Substitutions in a minibinder against the toxin HicA

The starting design is a 70-residue helical minibinder that lays its second and third helices against HicA, a toxin from Pseudomonadota. Every structure and binding outcome here is computed, not measured.

Target sequence: MSKLEKLLAAIRANPKAVRFEDACRVAERLGFVHKGGQGSHRAFGRADEPDLLNFQNRGGCIPPYQARQLIRMMDKYGGEDDEVSD

Starting design: MSTKELVKKASELIDYYNSRADEFTEEEKKAIKEFFDDELQSLLKLVLEGLVDFKTLHELYDKVDKFENN

Computed backbone of the complex, before any changes:
């Protein structure tokens, strides 16, 4: 199981304890690019996806609503065969 | 409609549904959640344009978390 697959599984298992840095990393691995925000707030977008991801760092973790939105994108894009390159 | 009015309308709409959450079937709640997601996406785009601040948007996210936990 890849490091990415392990991280995705951990996020699905406990969406109330998703770390801000992990959320950003997963978003980037799903093809999302930083679009805005600074400090404790970051927004991400993907060119062929109409919806944005938005993360707030609350004590090292993101709020549950934001974790659920991340999981939706993981479900949508996480099964694609695009793990070819770093 | 001004951005301030759009934010106020979104807040009042979410508050309305929160106050009546037990009046809806699970199917109706699903549709309401999807409507909230669409509204919040529109507001996030305004935040990226500098027209709404992140704090305002995050307060609305907290209201939606409340609805989803009812």
């Amino acid at each position: 199981m890849s490091k990415l697959e392990k991280l995705l599984a951990a996020i699905r298992a406990n969406p109330k304890a998703v770390r801000f840095e992990d959320a950003c990393r997963v978003a980037e691995r799903l093809g999302f690019v930083h679009k805005g925000g600074q400090g404790s707030h970051r927004a991400f977008g993907r060119a062929d996806e109409p919806d944005l991801l938005n993360f707030q760092n609350r004590g090292g973790c993101i709020p549950p609503y934001q974790a659920r939105q991340l999981i939706r994108m993981m479900d949508k894009y996480g099964g694609e065969d695009d793990e070819v390159s770093d | 409609m001004s951005t301030k009015e759009l934010v106020k309308k979104a807040s009042e709409l979410i508050d309305y549904y929160n106050s009546r959450a037990d009046e809806f079937t699970e199917e109706e709640k699903k549709a309401i959640k999807e409507f909230f997601d669409d509204e919040l996406q529109s507001l996030l785009k305004l935040v990226l344009e500098g027209l709404v601040d992140f704090k305002t948007l995050h307060e609305l996210y907290d209201k939606v978390d409340k609805f989803e936990n009812n």

Residues belong to the binder unless marked as the target's. On helix 2, Q41 hydrogen-bonds to the backbone of target L52, while L44 and L48 rest on the target's strands. On helix 3, F54 and H58 meet target H41, and D62, D65 and E68 pair with target arginines. L40, Y61 and V64 gather around Y65 on a target helix.

Design 1. What L40S/L57N does, basically, is sharply reduce predicted binding. L40 had rested against target Y65, and L57 had grazed target N54; the variant has no reliable placement. Two polar replacements may cost both interface packing and packing between the binder's helices, though their effects cannot be separated.

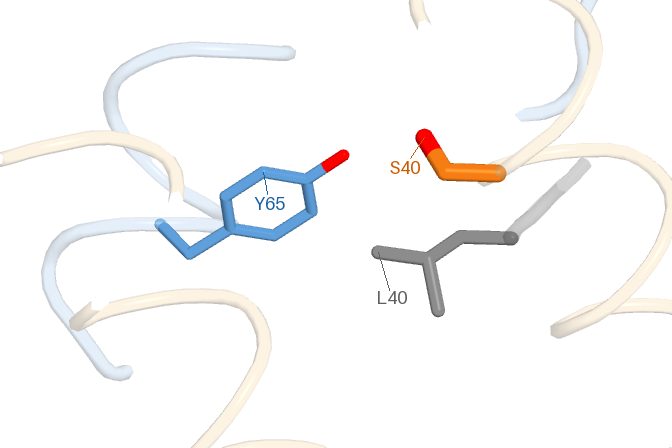
L40S overlaid on the earlier pose near target Y65, with the old side chain gray, the new one orange and the target's residues blue. The close-ups each come from a single predicted structure, whose polar contacts are dashed; a bond that most other predictions lack is treated as absent in the text.

Design 2. In the L44R variant, the modelled interaction is greatly weakened. L44 had lain against target L52 and N54, and no dependable arrangement emerges with arginine. A long, charged side chain probably cannot settle into this enclosed spot.

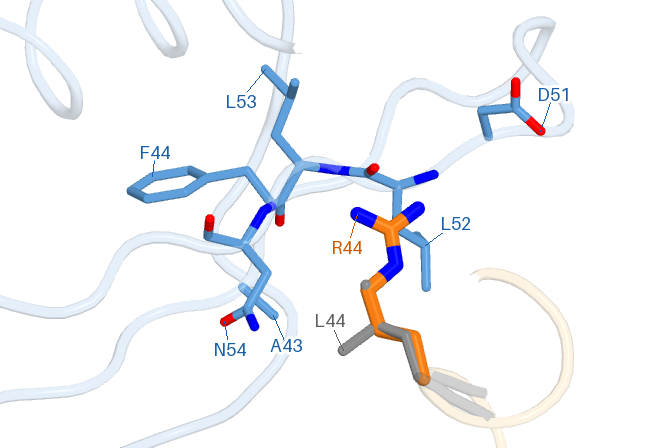
L44R overlaid on the earlier pose, with target A43, L52 and N54.

Design 3. The K45R/H58D mutant should bind more avidly than the starting design, and becomes the running best. R45 keeps the hydrogen bond to the backbone of target P50. D58 still bonds to target H41 and Q56 but gives up target N54. A carboxylate may suit the positive charge of nearby target R58, although either substitution could be responsible.

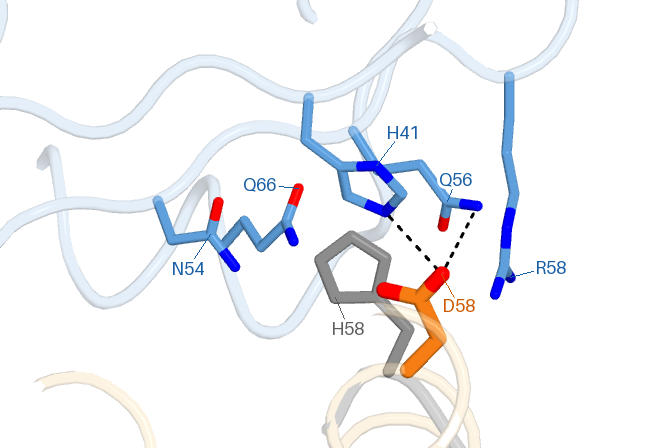
H58D among target H41, N54, Q56 and R58.

Design 4. The L44S change hurts predicted binding. Serine trades leucine's packing against target L52 and N54 for a hydrogen bond to the latter, and L48 shifts its contacts. The polar bond apparently does not repay the lost hydrophobic surface.

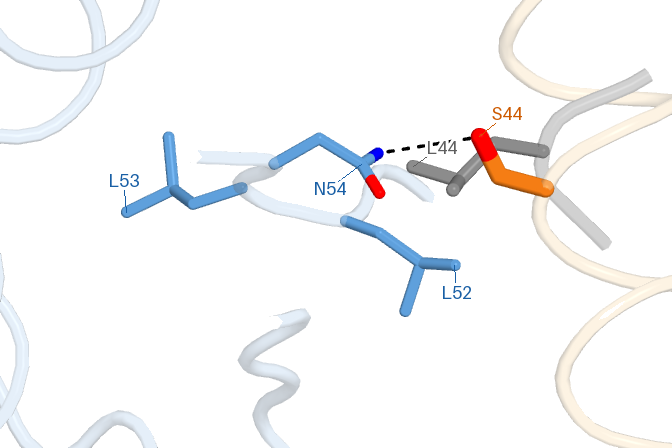
L44S beside target L52, L53 and N54.

Design 5. Here's my read on D22K/D37A: probably a gain in predicted affinity, and both are carried forward. Position 22, on helix 1, stays clear of the target. A37 only brushes target Y65, where aspartate had made a hydrogen bond. The contacts do not explain the gain; alanine's preference for helices may contribute.

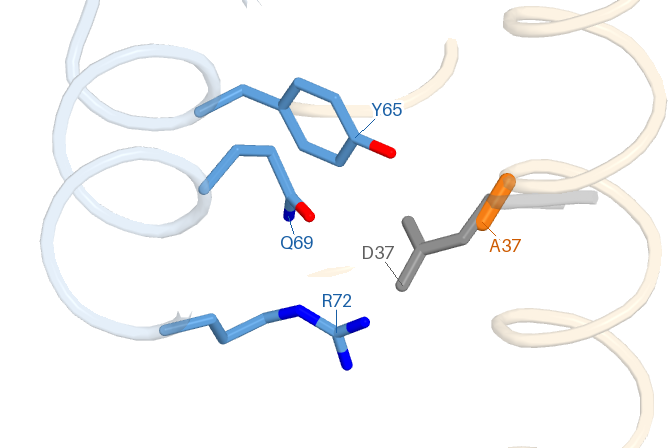
D37A near target Y65, Q69 and R72.

Design 6. What Q41K/D58H/V64S/E68Y does is cut predicted binding severely. The binder sits differently, and none of the new residues holds a contact. Gone are the hydrogen bonds to target L52, H41 and Q56, the packing of positions 64 and 68 on target Y65, and a salt bridge to target R68. No single substitution can be blamed.

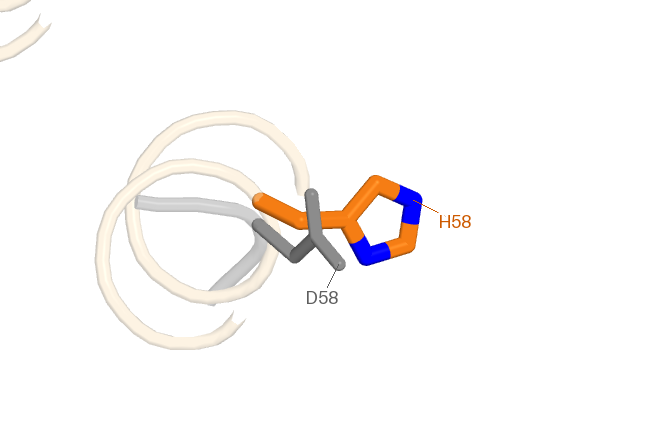
D58H with the old binder overlaid on the new pose, and no target residue near enough to draw.

Design 7. In the R45P/D58T variant, the computed interaction is much weaker. P45 touches target L52 in place of the bond to target P50, and T58 bonds to target H41 but no longer to target Q56. L40 also leaves target Y65. Proline may distort helix 2, compounding the loss at position 58.

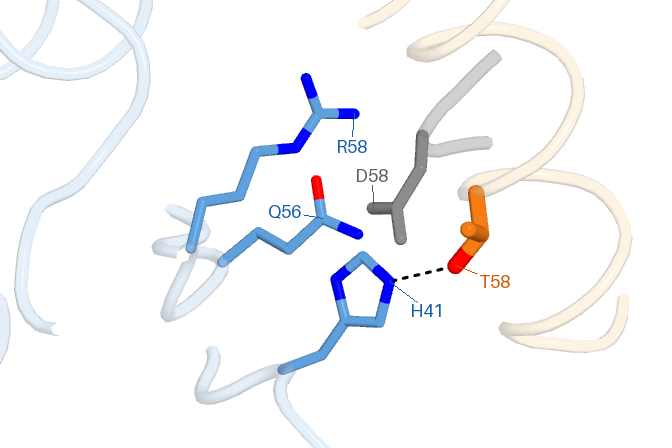
D58T with target H41, Q56 and R58.

Design 8. The D65E change greatly helps predicted binding and joins the running best. Glutamate retains the packing on target Y65 and the salt bridge to target R68, and adds a hydrogen bond to the backbone of target Y65. The charge is unchanged, so the extra methylene probably gives better reach to the start of the target helix, where exposed backbone amides welcome a carboxylate.

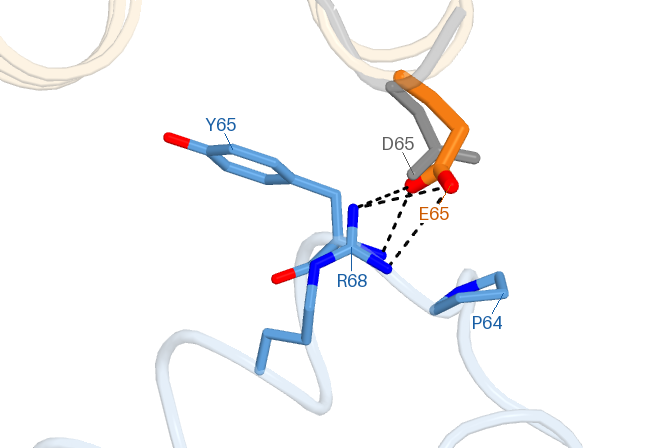
D65E beside target P64, Y65 and R68.

Design 9. My read on F24L/E68I: probably no real difference in predicted affinity, and neither is kept. Position 24 lies in a loop off the interface. I68 still leans on target Y65 but cannot pair with target R68. That salt bridge seems dispensable, perhaps because E65 engages the same arginine.

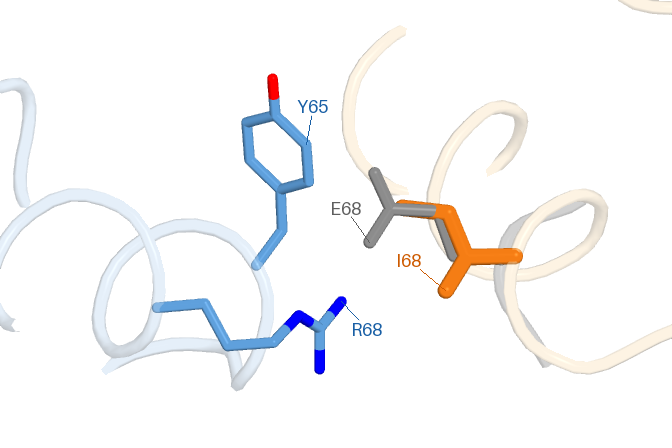
E68I beside target Y65 and R68.

Design 10. What Q41Y does, basically, is drive predicted binding far down. Glutamine had fitted against target D51 and L52 while bonding to the latter's backbone. The variant finds no convincing docked position, suggesting that a bulky, rigid ring cannot reproduce that fit.

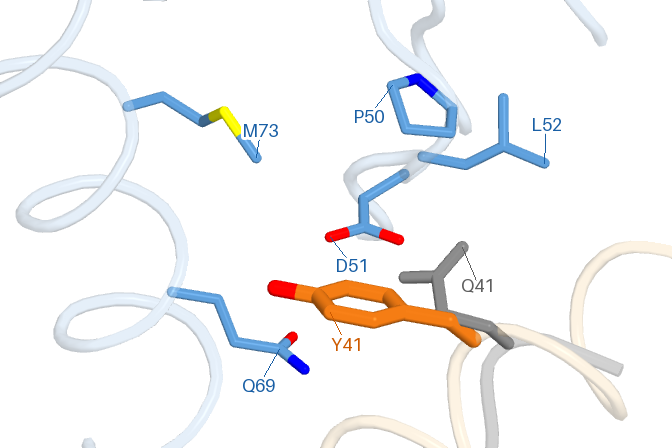
Q41Y near target P50, D51 and L52.

Design 11. In the R45L/E65D variant, the modelled interaction is greatly weakened. L45 rests on target L52, which arginine only skims in the running best. D65 keeps the salt bridge to target R68 but loses the backbone bond to target Y65. This undoes design 8, so the shorter acid probably accounts for much of the loss.

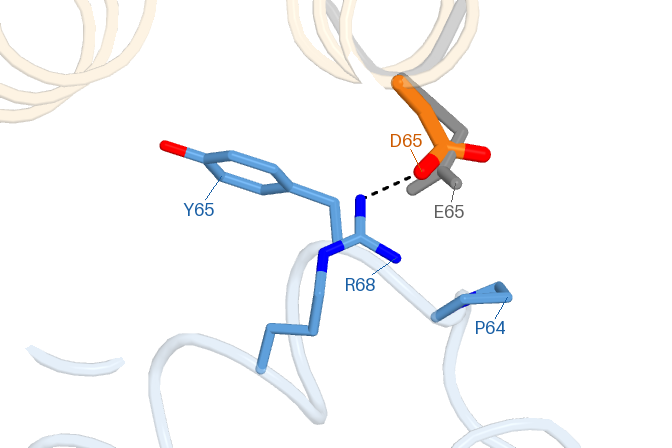
E65D beside target P64, Y65 and R68.

Design 12. The L44V/L48N/D58N/E65L mutant is expected to bind far less avidly than the running best. It has no trustworthy placement. Both leucines that cover the target's strands are replaced, as are the acids that engage target H41, Q56 and R68. Hydrophobic and polar anchors go together, leaving their shares unknown.

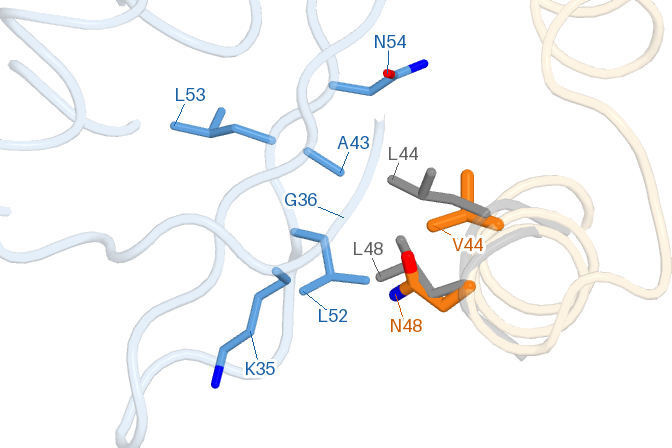
L44V/L48N overlaid on the earlier pose, with target K35, G36, A43, L52 and N54.

Design 13. The L44F/Y61H change badly hurts predicted binding. L44 and Y61 had both pressed on target N54, with Y61 also reaching target Y65 and Q66; the variant's docking is uncertain. Phenylalanine may crowd the leucine's site, and histidine may cover too little of the tyrosine's.

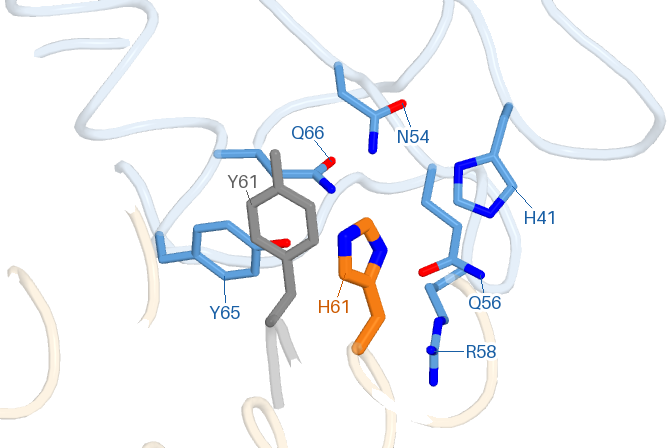
Y61H among target N54, Y65 and Q66.

Design 14. Here's my read on D58S/Y61F: probably a large loss in predicted affinity. S58 bonds to target Q56 and R58 but lets go of target H41. F61 stays against target N54 and Y65 while losing target Q66. The missing carboxylate, the missing tyrosine hydroxyl or both could matter.

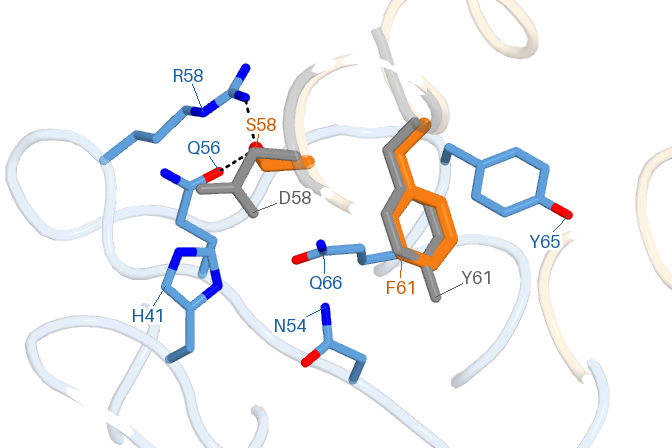
D58S/Y61F with target H41, N54, Q56, R58, Y65 and Q66.

Design 15. What A37S/L48Y does is reduce predicted binding steeply. S37 gains a hydrogen bond to target Q69. Y48 bonds to the backbone of target K35 and touches target L52, but abandons target G36 and A43. Leucine's close fit over those small residues may be worth more than the added bonds.

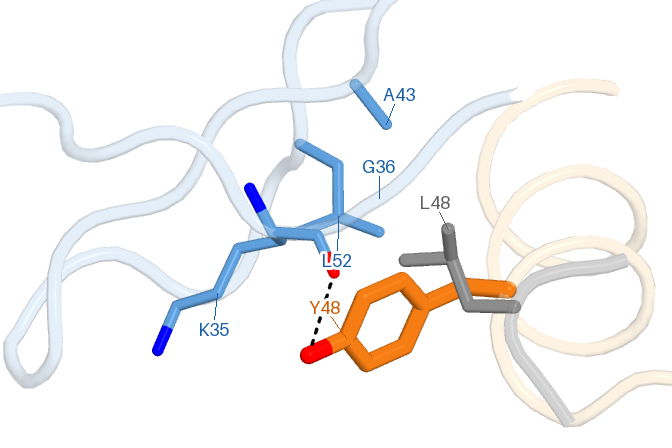
L48Y with target K35, G36, A43 and L52.

Design 16. In the T3P/E34A/E68I/N70Q variant, the modelled interaction is strengthened, and all four enter the running best. Only I68 touches the target, keeping target Y65 and dropping the salt bridge to target R68. Elsewhere, F54 gains packing on target A43 and N54, and Y61 a hydrogen bond to target N54. E68I was part of a neutral pair in design 9, so the others may help indirectly, perhaps through the binder's fold.

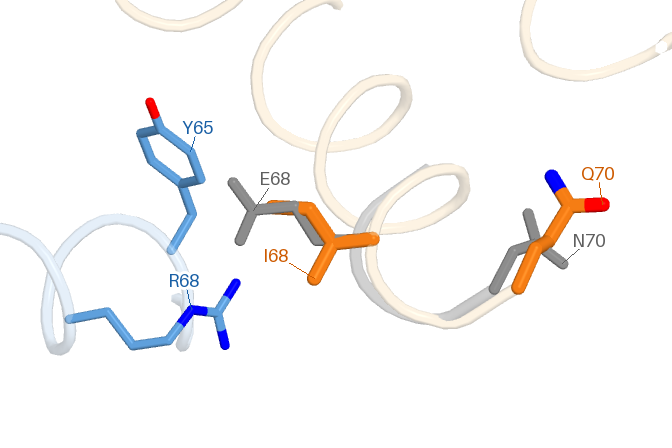
E68I/N70Q with target Y65 and R68.

Design 17. The L40W/R45H mutant is predicted to bind far less avidly than the running best. L40 had touched target Y65 and R45 had bonded to the backbone of target P50; now no reliable complex emerges. Tryptophan may be too large for its site, and histidine too short for that bond.

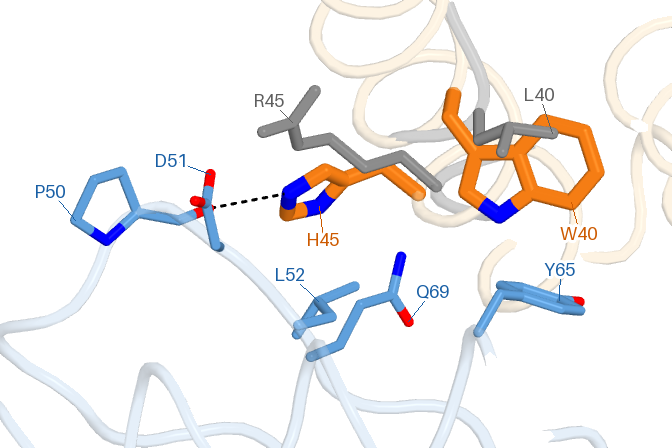
L40W/R45H near target P50, L52 and Y65.

Design 18. The E49K/N69E change is about neutral for predicted binding and is not kept. Neither position holds a target contact before or after, which probably explains why altering their charges matters little.

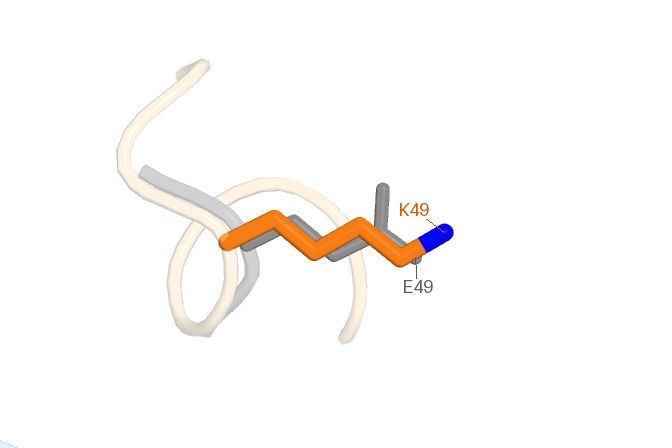
E49K, with no target residue near enough to draw.

Design 19. My read on L44Q: probably a large loss in predicted affinity. Leucine had covered target L52 and N54, and the variant cannot be placed with assurance. Glutamine is roughly leucine's size, so polarity is the likelier problem.

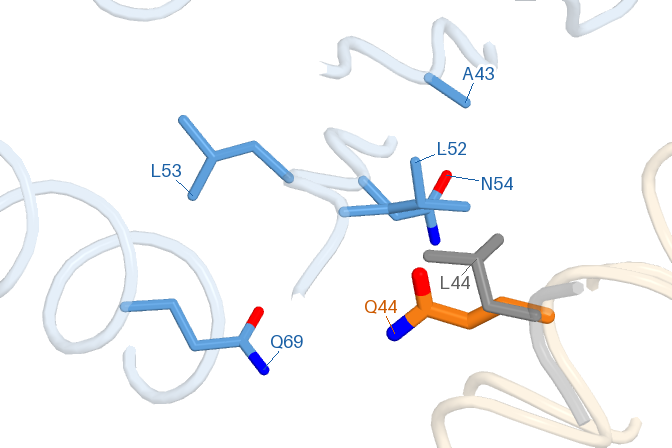
L44Q overlaid on the earlier pose, with target A43, L52 and N54.

The overall best is design 16, which carries T3P/D22K/E34A/D37A/K45R/H58D/D65E/E68I/N70Q. Its interface is confidently modelled, and it is predicted to bind far better than the start.

Final sequence: MSPKELVKKASELIDYYNSRAKEFTEEEKKAIKAFFADELQSLLRLVLEGLVDFKTLDELYDKVEKFINQ

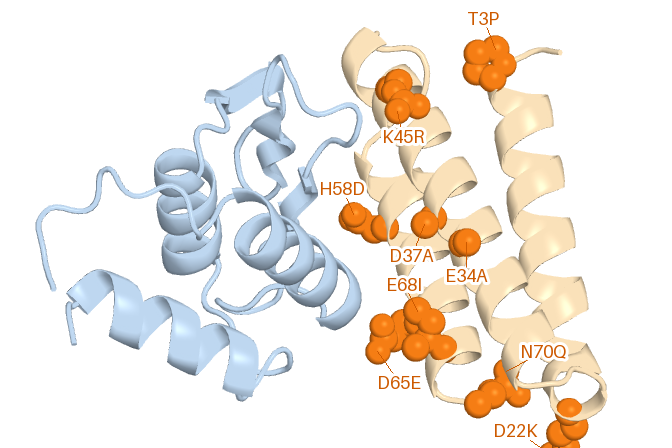
The final complex, with the target pale blue, the binder pale orange and side chains that differ from the start as orange spheres.

Against HicA, the predictions favor medium-sized hydrophobic side chains along helix 2. The clearest case is L44, over target L52 and N54, where arginine, serine and glutamine each lose on their own. L40 on target Y65 and L48 over target G36 and A43 look similar, though they change only in combinations. Q41 supplies a slim polar side chain that bonds to the backbone of target L52.

On helix 3, they favor aromatic packing alongside well-placed acids. F54 and Y61 meet target N54, while Y61, V64 and I68 surround target Y65. D58 bonds to target H41 and Q56, and D62 pairs with target R58. Position 65, facing target R68, prefers glutamate to aspartate, the only gain traced to a single substitution, although its backbone bond is absent from the final model. Position 68 does not appear to need a charge.

The predictions argue against polar replacements for the interface leucines, large rings at positions 40, 41, 44 and 48, proline within helix 2, and giving up D58 or Y61, with the caution that most of this evidence comes from combined substitutions. A new hydrogen bond does not seem to compensate for lost hydrophobic fit.